Side-chain swaps in a minibinder against a TonB C-terminal domain-containing protein

The target is a TonB C-terminal domain-containing protein from Sphingomonadales.

Target sequence: MSRLAALLLMTGGFTAPAPPPQQTATIDWSSLPDLPYRAPPRLSRDMHDFAFREARSRSCPIADPNSGQWRMQVDIAVLVDGSGVVRVAVPRAIDCPTVEQYAAGLATAFAQNNLLPRESRTPQWYRTSLSFAWPQ

Starting binder: MKIDMDKVKIRKAEDGDIFFYVLEIKKKNKYYNVYVFKEDGKYKIALQVAIKDPETGERIFYTSEETLTFTAKNEEEVFAKAKEFLEELLLKL

Folding the sequences together gives this model.
Amino acid sequence: MSRLAALLLMTGGFTAPAPPPQQTATIDWSSLPDLPYRAPPRLSRDMHDFAFREARSRSCPIADPNSGQWRMQVDIAVLVDGSGVVRVAVPRAIDCPTVEQYAAGLATAFAQNNLLPRESRTPQWYRTSLSFAWPQ
Amino acid sequence: MKIDMDKVKIRKAEDGDIFFYVLEIKKKNKYYNVYVFKEDGKYKIALQVAIKDPETGERIFYTSEETLTFTAKNEEEVFAKAKEFLEELLLKL
Repeated sequence: MSRLAALLLMTGGFTAPAPPPQQTATIDWSSLPDLPYRAPPRLSRDMHDFAFREARSRSCPIADPNSGQWRMQVDIAVLVDGSGVVRVAVPRAIDCPTVEQYAAGLATAFAQNNLLPRESRTPQWYRTSLSFAWPQ
Repeated sequence: MKIDMDKVKIRKAEDGDIFFYVLEIKKKNKYYNVYVFKEDGKYKIALQVAIKDPETGERIFYTSEETLTFTAKNEEEVFAKAKEFLEELLLKL
């Protein structure tokens, strides 16, 4: 509890970010608005390659090995503050922790200085997705 | 549990000024992403820290409000600075 939110509550004058994930609440993915990218991110070949190698090295579930292509989609819930910085990222569990972690980091990085203007200055939750495929 | 720095993964965004570093550190049930991005001719290192919720198993990644701003003349220098930052972080763990 306090390890996730206490620092923002106890020093006074801070905006509390933190809805459901800190309280173990299930994210309602269908209710989250899409993260409004200015320039939609495009995964590089290197990013696809890395995700594939991490998934393979960890024996992550593979949907269909006979398709000739490995694929994995990661949904990420992101809390964006009024300045456009991603403060919290929660990757949807897909039983592949290293790809989940990578996707959370990529989603945060892709949002840097890359969001359309938003009307609210309070922190808001969005969803975004990254789809990895190999070979490209 | 020890961290092998040779296993630190470094990636950068193909179409931007963003340098992205992914580091999995499992010390004390914590997970770290370190990423570097370029802004106004300088580089910034930012940290994402995750704690696994013991009840749900979810990993929640929090972006640190503190960043380190620095200059570098090439990628090799950026990597060296990111490594120095990680080494300092590990001393605090």

All structures and binding effects described here come from computation, not from measurement.

1. Hypothetically, would R11A+D15L make this binder worse at binding the target or better? Neither, by prediction. On binder strand 1, R11 lies against target F50, close to the like charge of target R53. In a shifted pose, A11 meets target Y102 instead, and L15 reaches target F110, where D15 had no steady partner. The gains and losses may cancel, and the starting design remains the running best.

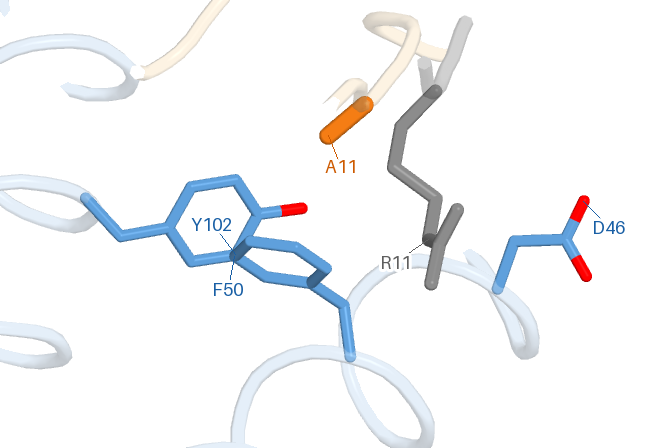
Binder swap R11A, with the old side chain in gray, the new one in orange and target D46, F50 and Y102 in blue. Only one of the repeated predictions is pictured each time, with dashes for its possible hydrogen bonds; the description keeps to bonds found in a majority of the models.

2. How would binding to the target shift if the binder took on Y31R? It is predicted to strengthen. Y31, on binder strand 3, only grazes target Q101, whereas R31 rests against it and forms a hydrogen bond. The pose moves, and binder V22 also reaches Q101. Arginine's long reach and hydrogen-bond donors seem to outweigh both its closeness to the positive target R58 and the loss of binder R59's salt bridge with target E100. This mutant becomes the running best.

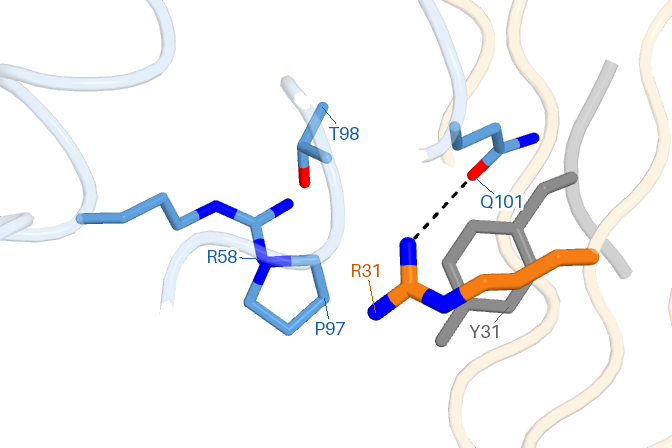
Binder swap Y31R beside target R58, P97, T98 and Q101.

3. How would you characterise the impact of F20M+T56W on the bound state? The modelled bound state is destabilised. On binder strand 2, M20 keeps F20's contacts with target Y102 and G105 and adds L106. In a binder loop, W56 trades T56's contact with target A25 for P19, P20, V90 and W125. The pose shifts, perhaps to fit the bulky indole, but neither swap can be blamed alone. Both are dropped.

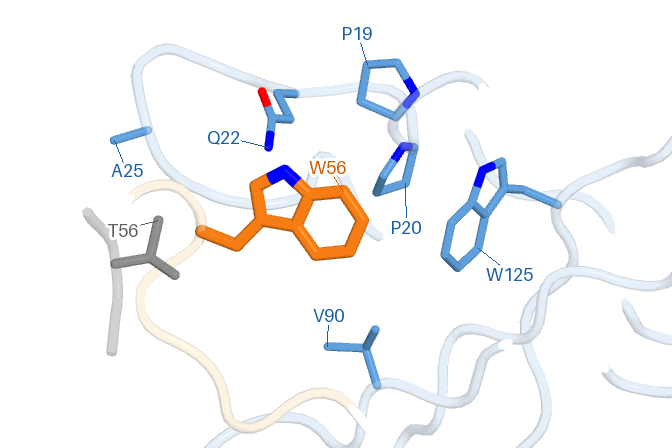
T56W near target P19, P20, A25, V90 and W125, with the old binder laid onto the new pose.

4. Would F20L+Y35L make this binder worse at binding the target or better? Better, according to the prediction. Binder L20 retains target Y102 and G105 and adds L106. On binder strand 3, Y35 touched target T108, while L35 covers G105, T108 and A109. Binder R31 also gains a hydrogen bond to target T98. Leucines may fit more closely than aromatic rings against this helix, with its small glycine and alanine. The pair shares the credit and enters the running best.

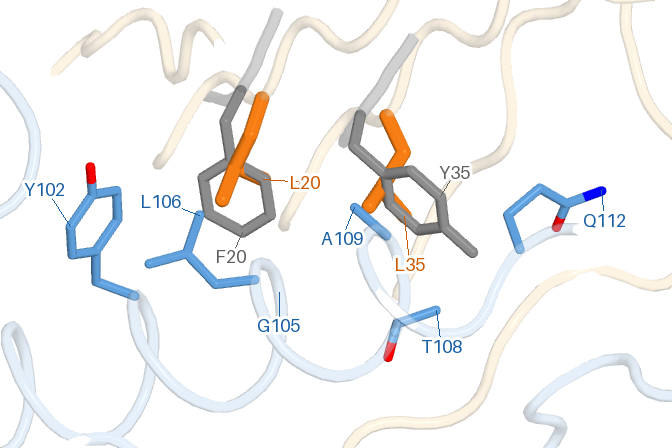
Binder swaps F20L+Y35L with target Y102, G105, L106, T108 and A109.

5. How would binding shift if the binder took on L47Q+E55W? It is expected to weaken sharply. L47, on binder strand 4, has no lasting target contact, and binder loop residue E55 only brushes target A25. The mutant cannot be placed reliably on the target, so there are no new contacts to read. A polar glutamine might disturb the binder's own packing, or the tryptophan might crowd the interface. Neither is kept.

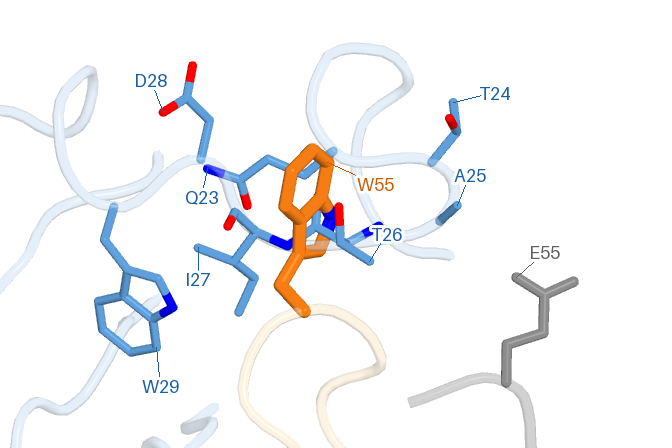
E55W near target Q23 through W29, with the mutant laid onto the earlier design's pose.

6. What impact does V22L+L23A have on the bound state? The computed bound state is stabilised. On binder strand 2, L22 meets the same target F50, Q101 and Y102 as V22, and A23 preserves L23's backbone hydrogen bond to target Q101. The longer leucine may fill the space by the aromatic rings more fully, though its effect is not isolated. Binder A13 gains target F50 and binder D15 hydrogen-bonds to target S44, while binder R11 nears the like-charged target R58. Both swaps join the running best.

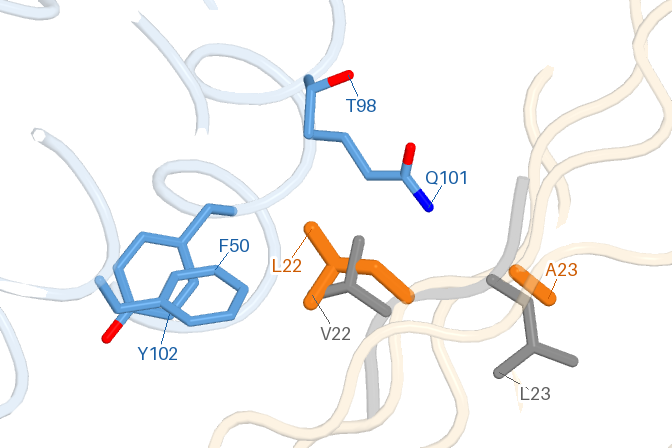
Binder swaps V22L+L23A with target F50, T98, Q101 and Y102.

7. Hypothetically, would E14P leave this binder worse at binding or better? Neither better nor worse, as modelled. E14, on binder strand 1, has no regular partner. In a shifted pose, P14 lies against target D46, M47 and F50, and its backbone hydrogen-bonds to target Y102. However, binder R11 stops packing against target F50 and E54, and binder D15 loses its bond to target S44. The trade appears even, and the running best stands.

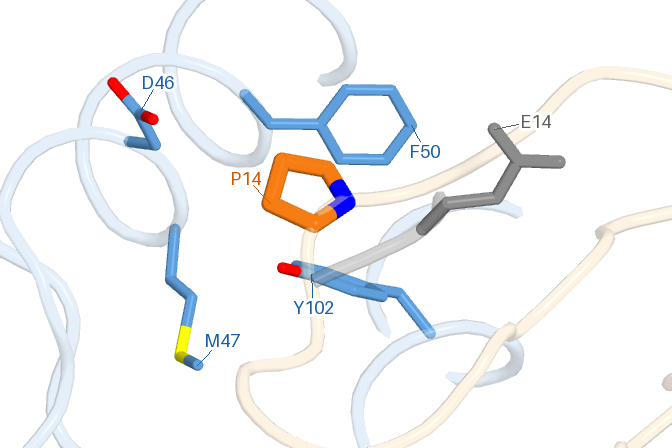
E14P near target D46, M47, F50 and Y102, with the old binder laid onto the new pose.

8. How would binding to the target shift with R59V+L89W? It is predicted to stay about level. R59, on binder strand 5, skims target A89, V90, P91 and P97, and V59 skims all but P97. In the binder's helix, L89 has no steady contact and W89 just reaches target F14. Such glancing contacts probably bury little surface, and neither swap is carried forward.

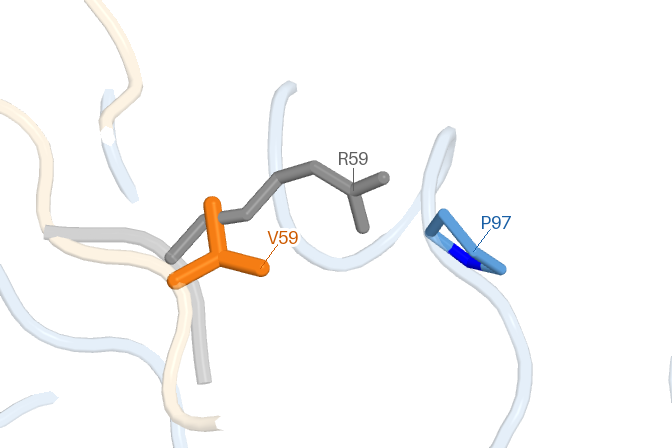
Binder swap R59V beside target P97.

9. How would you characterise the impact of E84A+E88P on the bound state? It is destabilised in the prediction. Both positions lie in the binder's helix and have no steady target contact before or after. Elsewhere, binder E39 loses its hydrogen bond to target N113, although binder Y62 and F85 gain target P20 and F14, respectively. Proline lacks the backbone NH that a helix uses for hydrogen bonding, so the harm may come through the binder's fold. The pair is discarded.

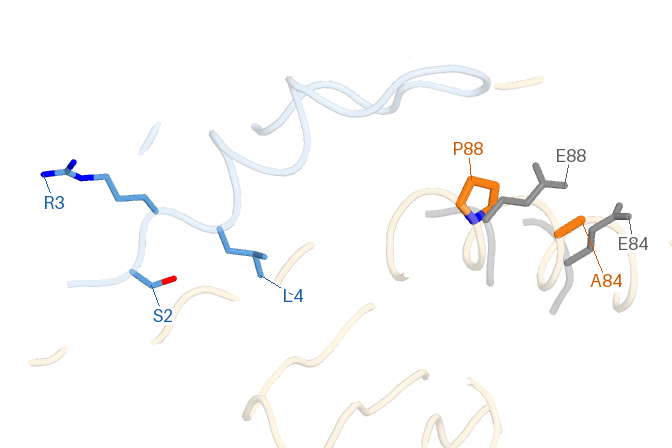
Binder swaps E84A+E88P with target S2, R3 and L4.

10. Would L20Y+F61V make the binder worse at binding the target or better? Much worse, by prediction. Binder Y20 keeps target Y102 and G105 but loses L106. On binder strand 5, V61 retains F61's backbone hydrogen bond with target A89 and its contacts with A89 and A104, but no longer reaches P91 or Q101. The pose moves, and binder A23 loses its bond to target Q101. Plausibly one side chain is too bulky and the other too short. Neither is kept.

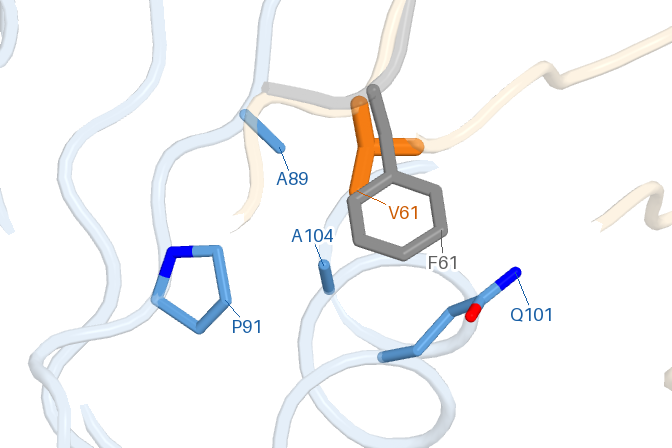
Binder swap F61V among target A89, P91, Q101 and A104.

11. How would binding shift if the binder took on Y32N+E65H? Predicted binding weakens greatly. The backbone of Y32, on binder strand 3, hydrogen-bonds to target Q101, which N32 hardly reaches. Binder loop residue E65 brushes target M10 and R87, whereas H65 settles against T15 and R87. Binder Q48 also stops packing against target T108. Tyrosine suits a strand better than asparagine and may hold the backbone in place, but the two swaps are not separated. The running best stays.

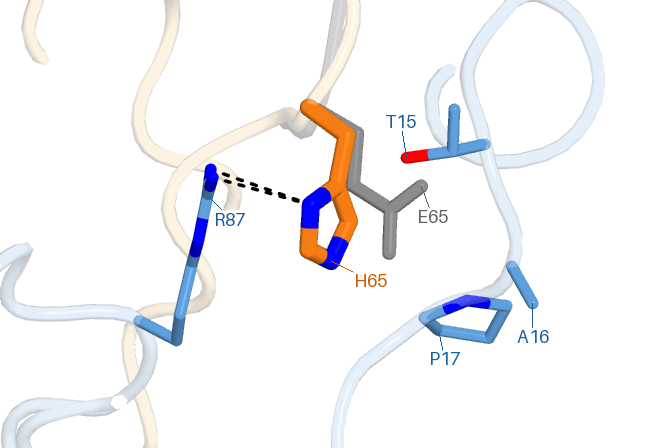
Binder swap E65H beside target T15, A16, P17 and R87.

12. What does E66Y+E84Q do to the bound state? The modelled bound state is essentially unaltered. Binder positions 66, in a loop, and 84, in the helix, make no lasting target contact with either old or new side chains. Binder E65 gains a salt bridge with target R87 and binder R59 meets target P97, without evident benefit. The swaps are left behind.

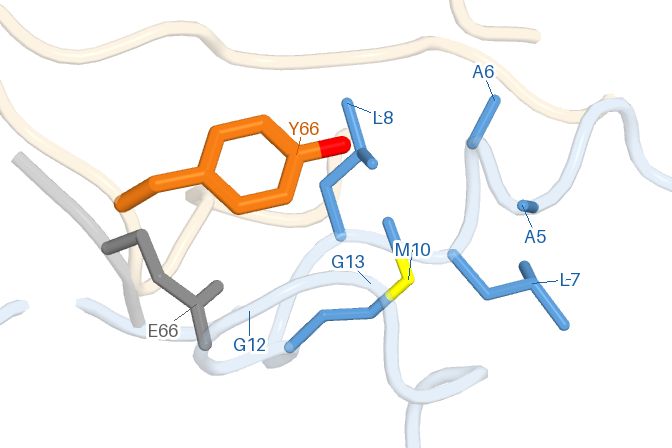
Binder swap E66Y with target A5 through L8, M10, G12 and G13.

13. Hypothetically, would L20Y+R59K make binding worse or better? Far worse, as computed. Binder L20 sits against target Y102, G105 and L106, but Y20 merely grazes A109 in a shifted pose, and binder R11 loses its salt bridge with target E54. Binder K59, like R59, only skims target V90 and P91. Since that swap conserves charge, and valine there was tolerated in mutant 8, tyrosine's large, polar-tipped ring is the likelier cause. Both swaps are dropped.

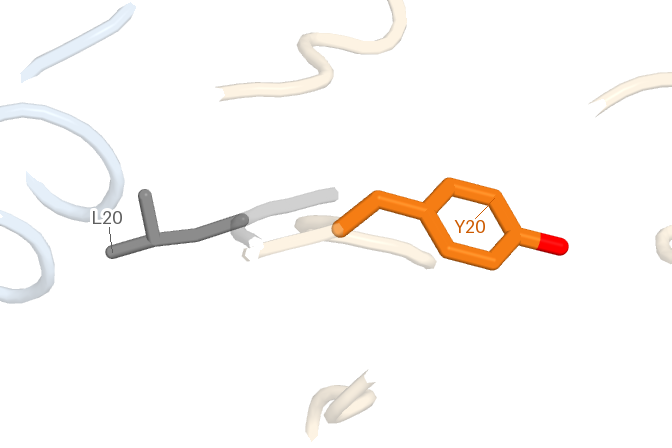
L20Y with the old binder laid onto the new pose and no target residue close enough to draw.

14. How would binding to the target shift with L35R+E88A? It is expected to weaken severely, and no dependable bound arrangement emerges. Binder L35 lies against target G105 and T108, while binder E88, in the helix, has no steady partner. Arginine would put a long, charged group against an uncharged patch of the target helix, which is a plausible but unproven cause. The running best is unchanged.

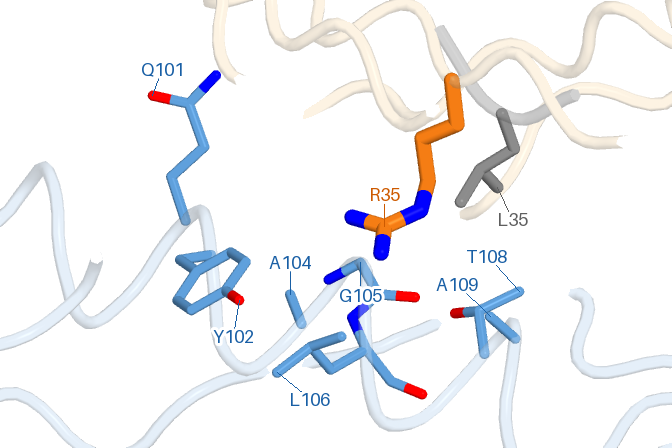
L35R near target A104, G105, T108 and A109, with the mutant laid onto the earlier design's pose.

15. How would you characterise the impact of D53I+L93F on the bound state? It is predicted to be much the same. On binder strand 4, neither D53 nor I53 engages the target. At the binder's end, L93 brushes target F14, and F93 has no steady contact. Binder E58 picks up target A93, but the swapped positions seem peripheral, and neither change is retained.

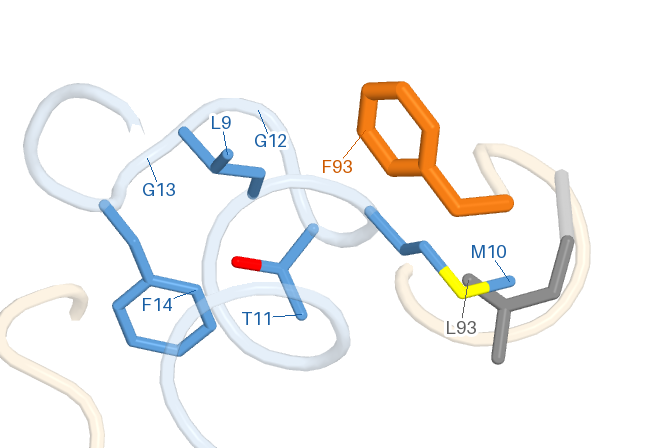
Binder swap L93F with target L9 through F14.

16. Would Y62R make this binder worse at binding the target or better? Neither, in the model. Y62, on binder strand 5, rests on target P17 and V88, whereas R62 makes only light contact with R87 and V88. The ring appears dispensable, perhaps because its binder neighbours F61 and T63 secure the strand through backbone hydrogen bonds. The running best keeps Y62.

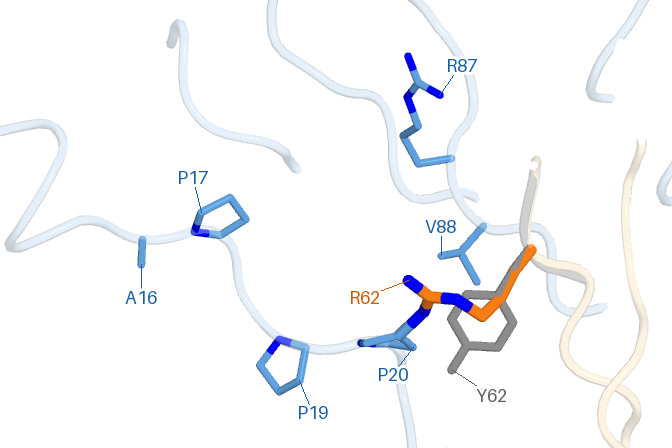
Binder swap Y62R near target P17, P19, P20, R87 and V88.

17. How would binding shift if the binder took on L20R+F61Y? Computed binding weakens markedly. Binder Y61 preserves F61's backbone bond with target A89 and its contacts with A89, P91, Q101 and A104. Binder R20, however, leaves target Y102, G105 and L106 to lie against A109 and hydrogen-bond to its backbone. The pose shifts, and binder R11's salt bridge with target E54 breaks. A charge at this nonpolar site seems the main problem, although a cost from Y61 cannot be excluded. Neither is kept.

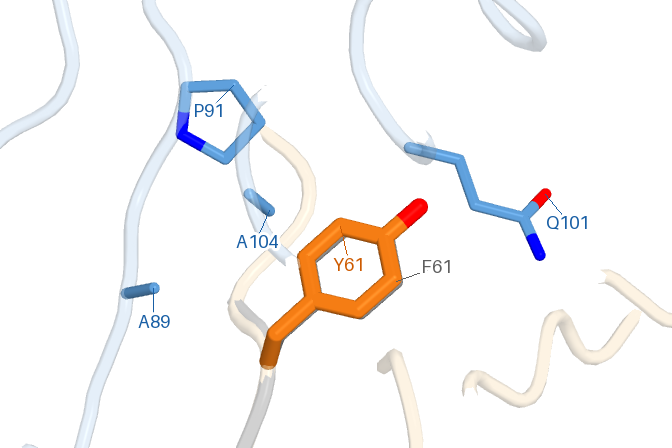
Binder swap F61Y among target A89, P91, Q101 and A104.

18. What impact does R11F have on the bound state? The predicted bound state is destabilised. Binder R11 now lies along target F50 and E54 and forms a salt bridge with E54. F11 meets target F50 and Y102 in a shifted pose but cannot pair with a charge, and binder E39 loses its bond to target N113. The salt bridge was absent from the starting design, which may explain why mutant 1 tolerated losing the arginine. R11 stays.

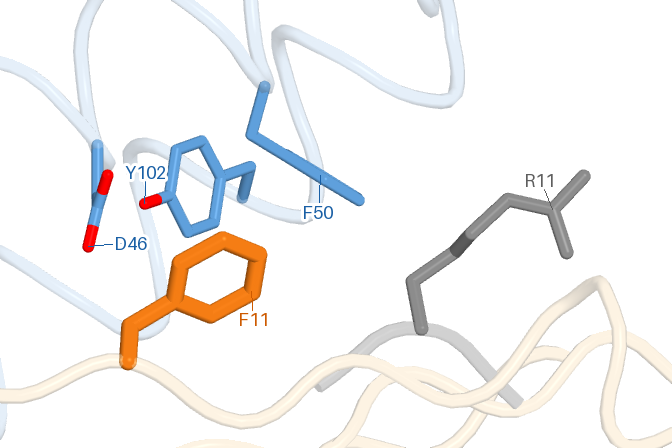
R11F near target D46, F50 and Y102, with the old binder laid onto the new pose.

19. Hypothetically, would E58H make binding worse or better? Neither, by prediction. E58, on binder strand 5, leans on target V90, and H58 keeps that contact while adding A93. Neither side chain forms a salt bridge or hydrogen bond with the target, so the charge here probably matters little. The swap is not adopted.

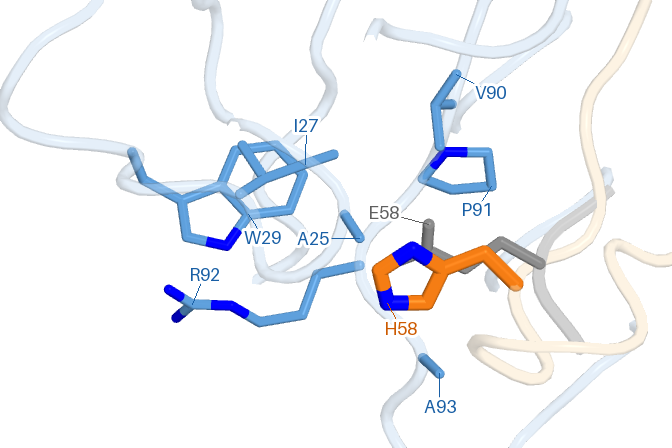
Binder swap E58H near target V90, P91, R92 and A93.

The best design overall is mutant 6, which carries F20L+V22L+L23A+Y31R+Y35L. It is predicted to bind far better than the starting design, and its interface is modelled with confidence.

Final binder: MKIDMDKVKIRKAEDGDIFLYLAEIKKKNKRYNVLVFKEDGKYKIALQVAIKDPETGERIFYTSEETLTFTAKNEEEVFAKAKEFLEELLLKL

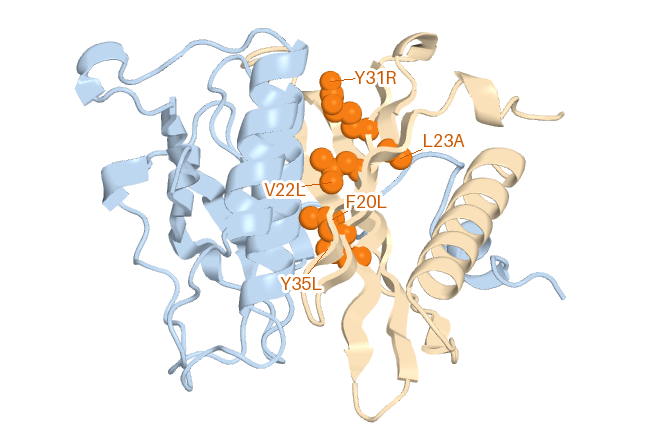
The whole final complex, with the target in pale blue, the binder in pale orange and side chains that differ from the start as orange spheres.

The predictions favor a binder sheet that lays medium-sized, nonpolar side chains against the target's helices. Leucines at binder positions 20, 22 and 35 together cover target F50, Q101, Y102, G105, L106 and T108, although each arrived as part of a pair. Target Q101 is the polar hub, forming hydrogen bonds with binder R31 and N33 and the backbones of binder A23 and Y32. Arginine suits binder position 31, and also position 11 once it can pair with target E54. On strand 5, binder F61 and T63 bond backbone to backbone with target A89 and R87, and an aromatic ring at 61 reaches target P91 and Q101.

The predictions disfavor mutants with tyrosine or arginine at binder position 20, arginine at 35, valine at 61, asparagine at 32 or proline in the helix, though each was tested alongside another swap. R11F, F20M+T56W and L47Q+E55W are also best avoided. Extra contacts at the edges bring little predicted benefit, so the priority is to preserve the close nonpolar fit and the hydrogen bonds around target Q101.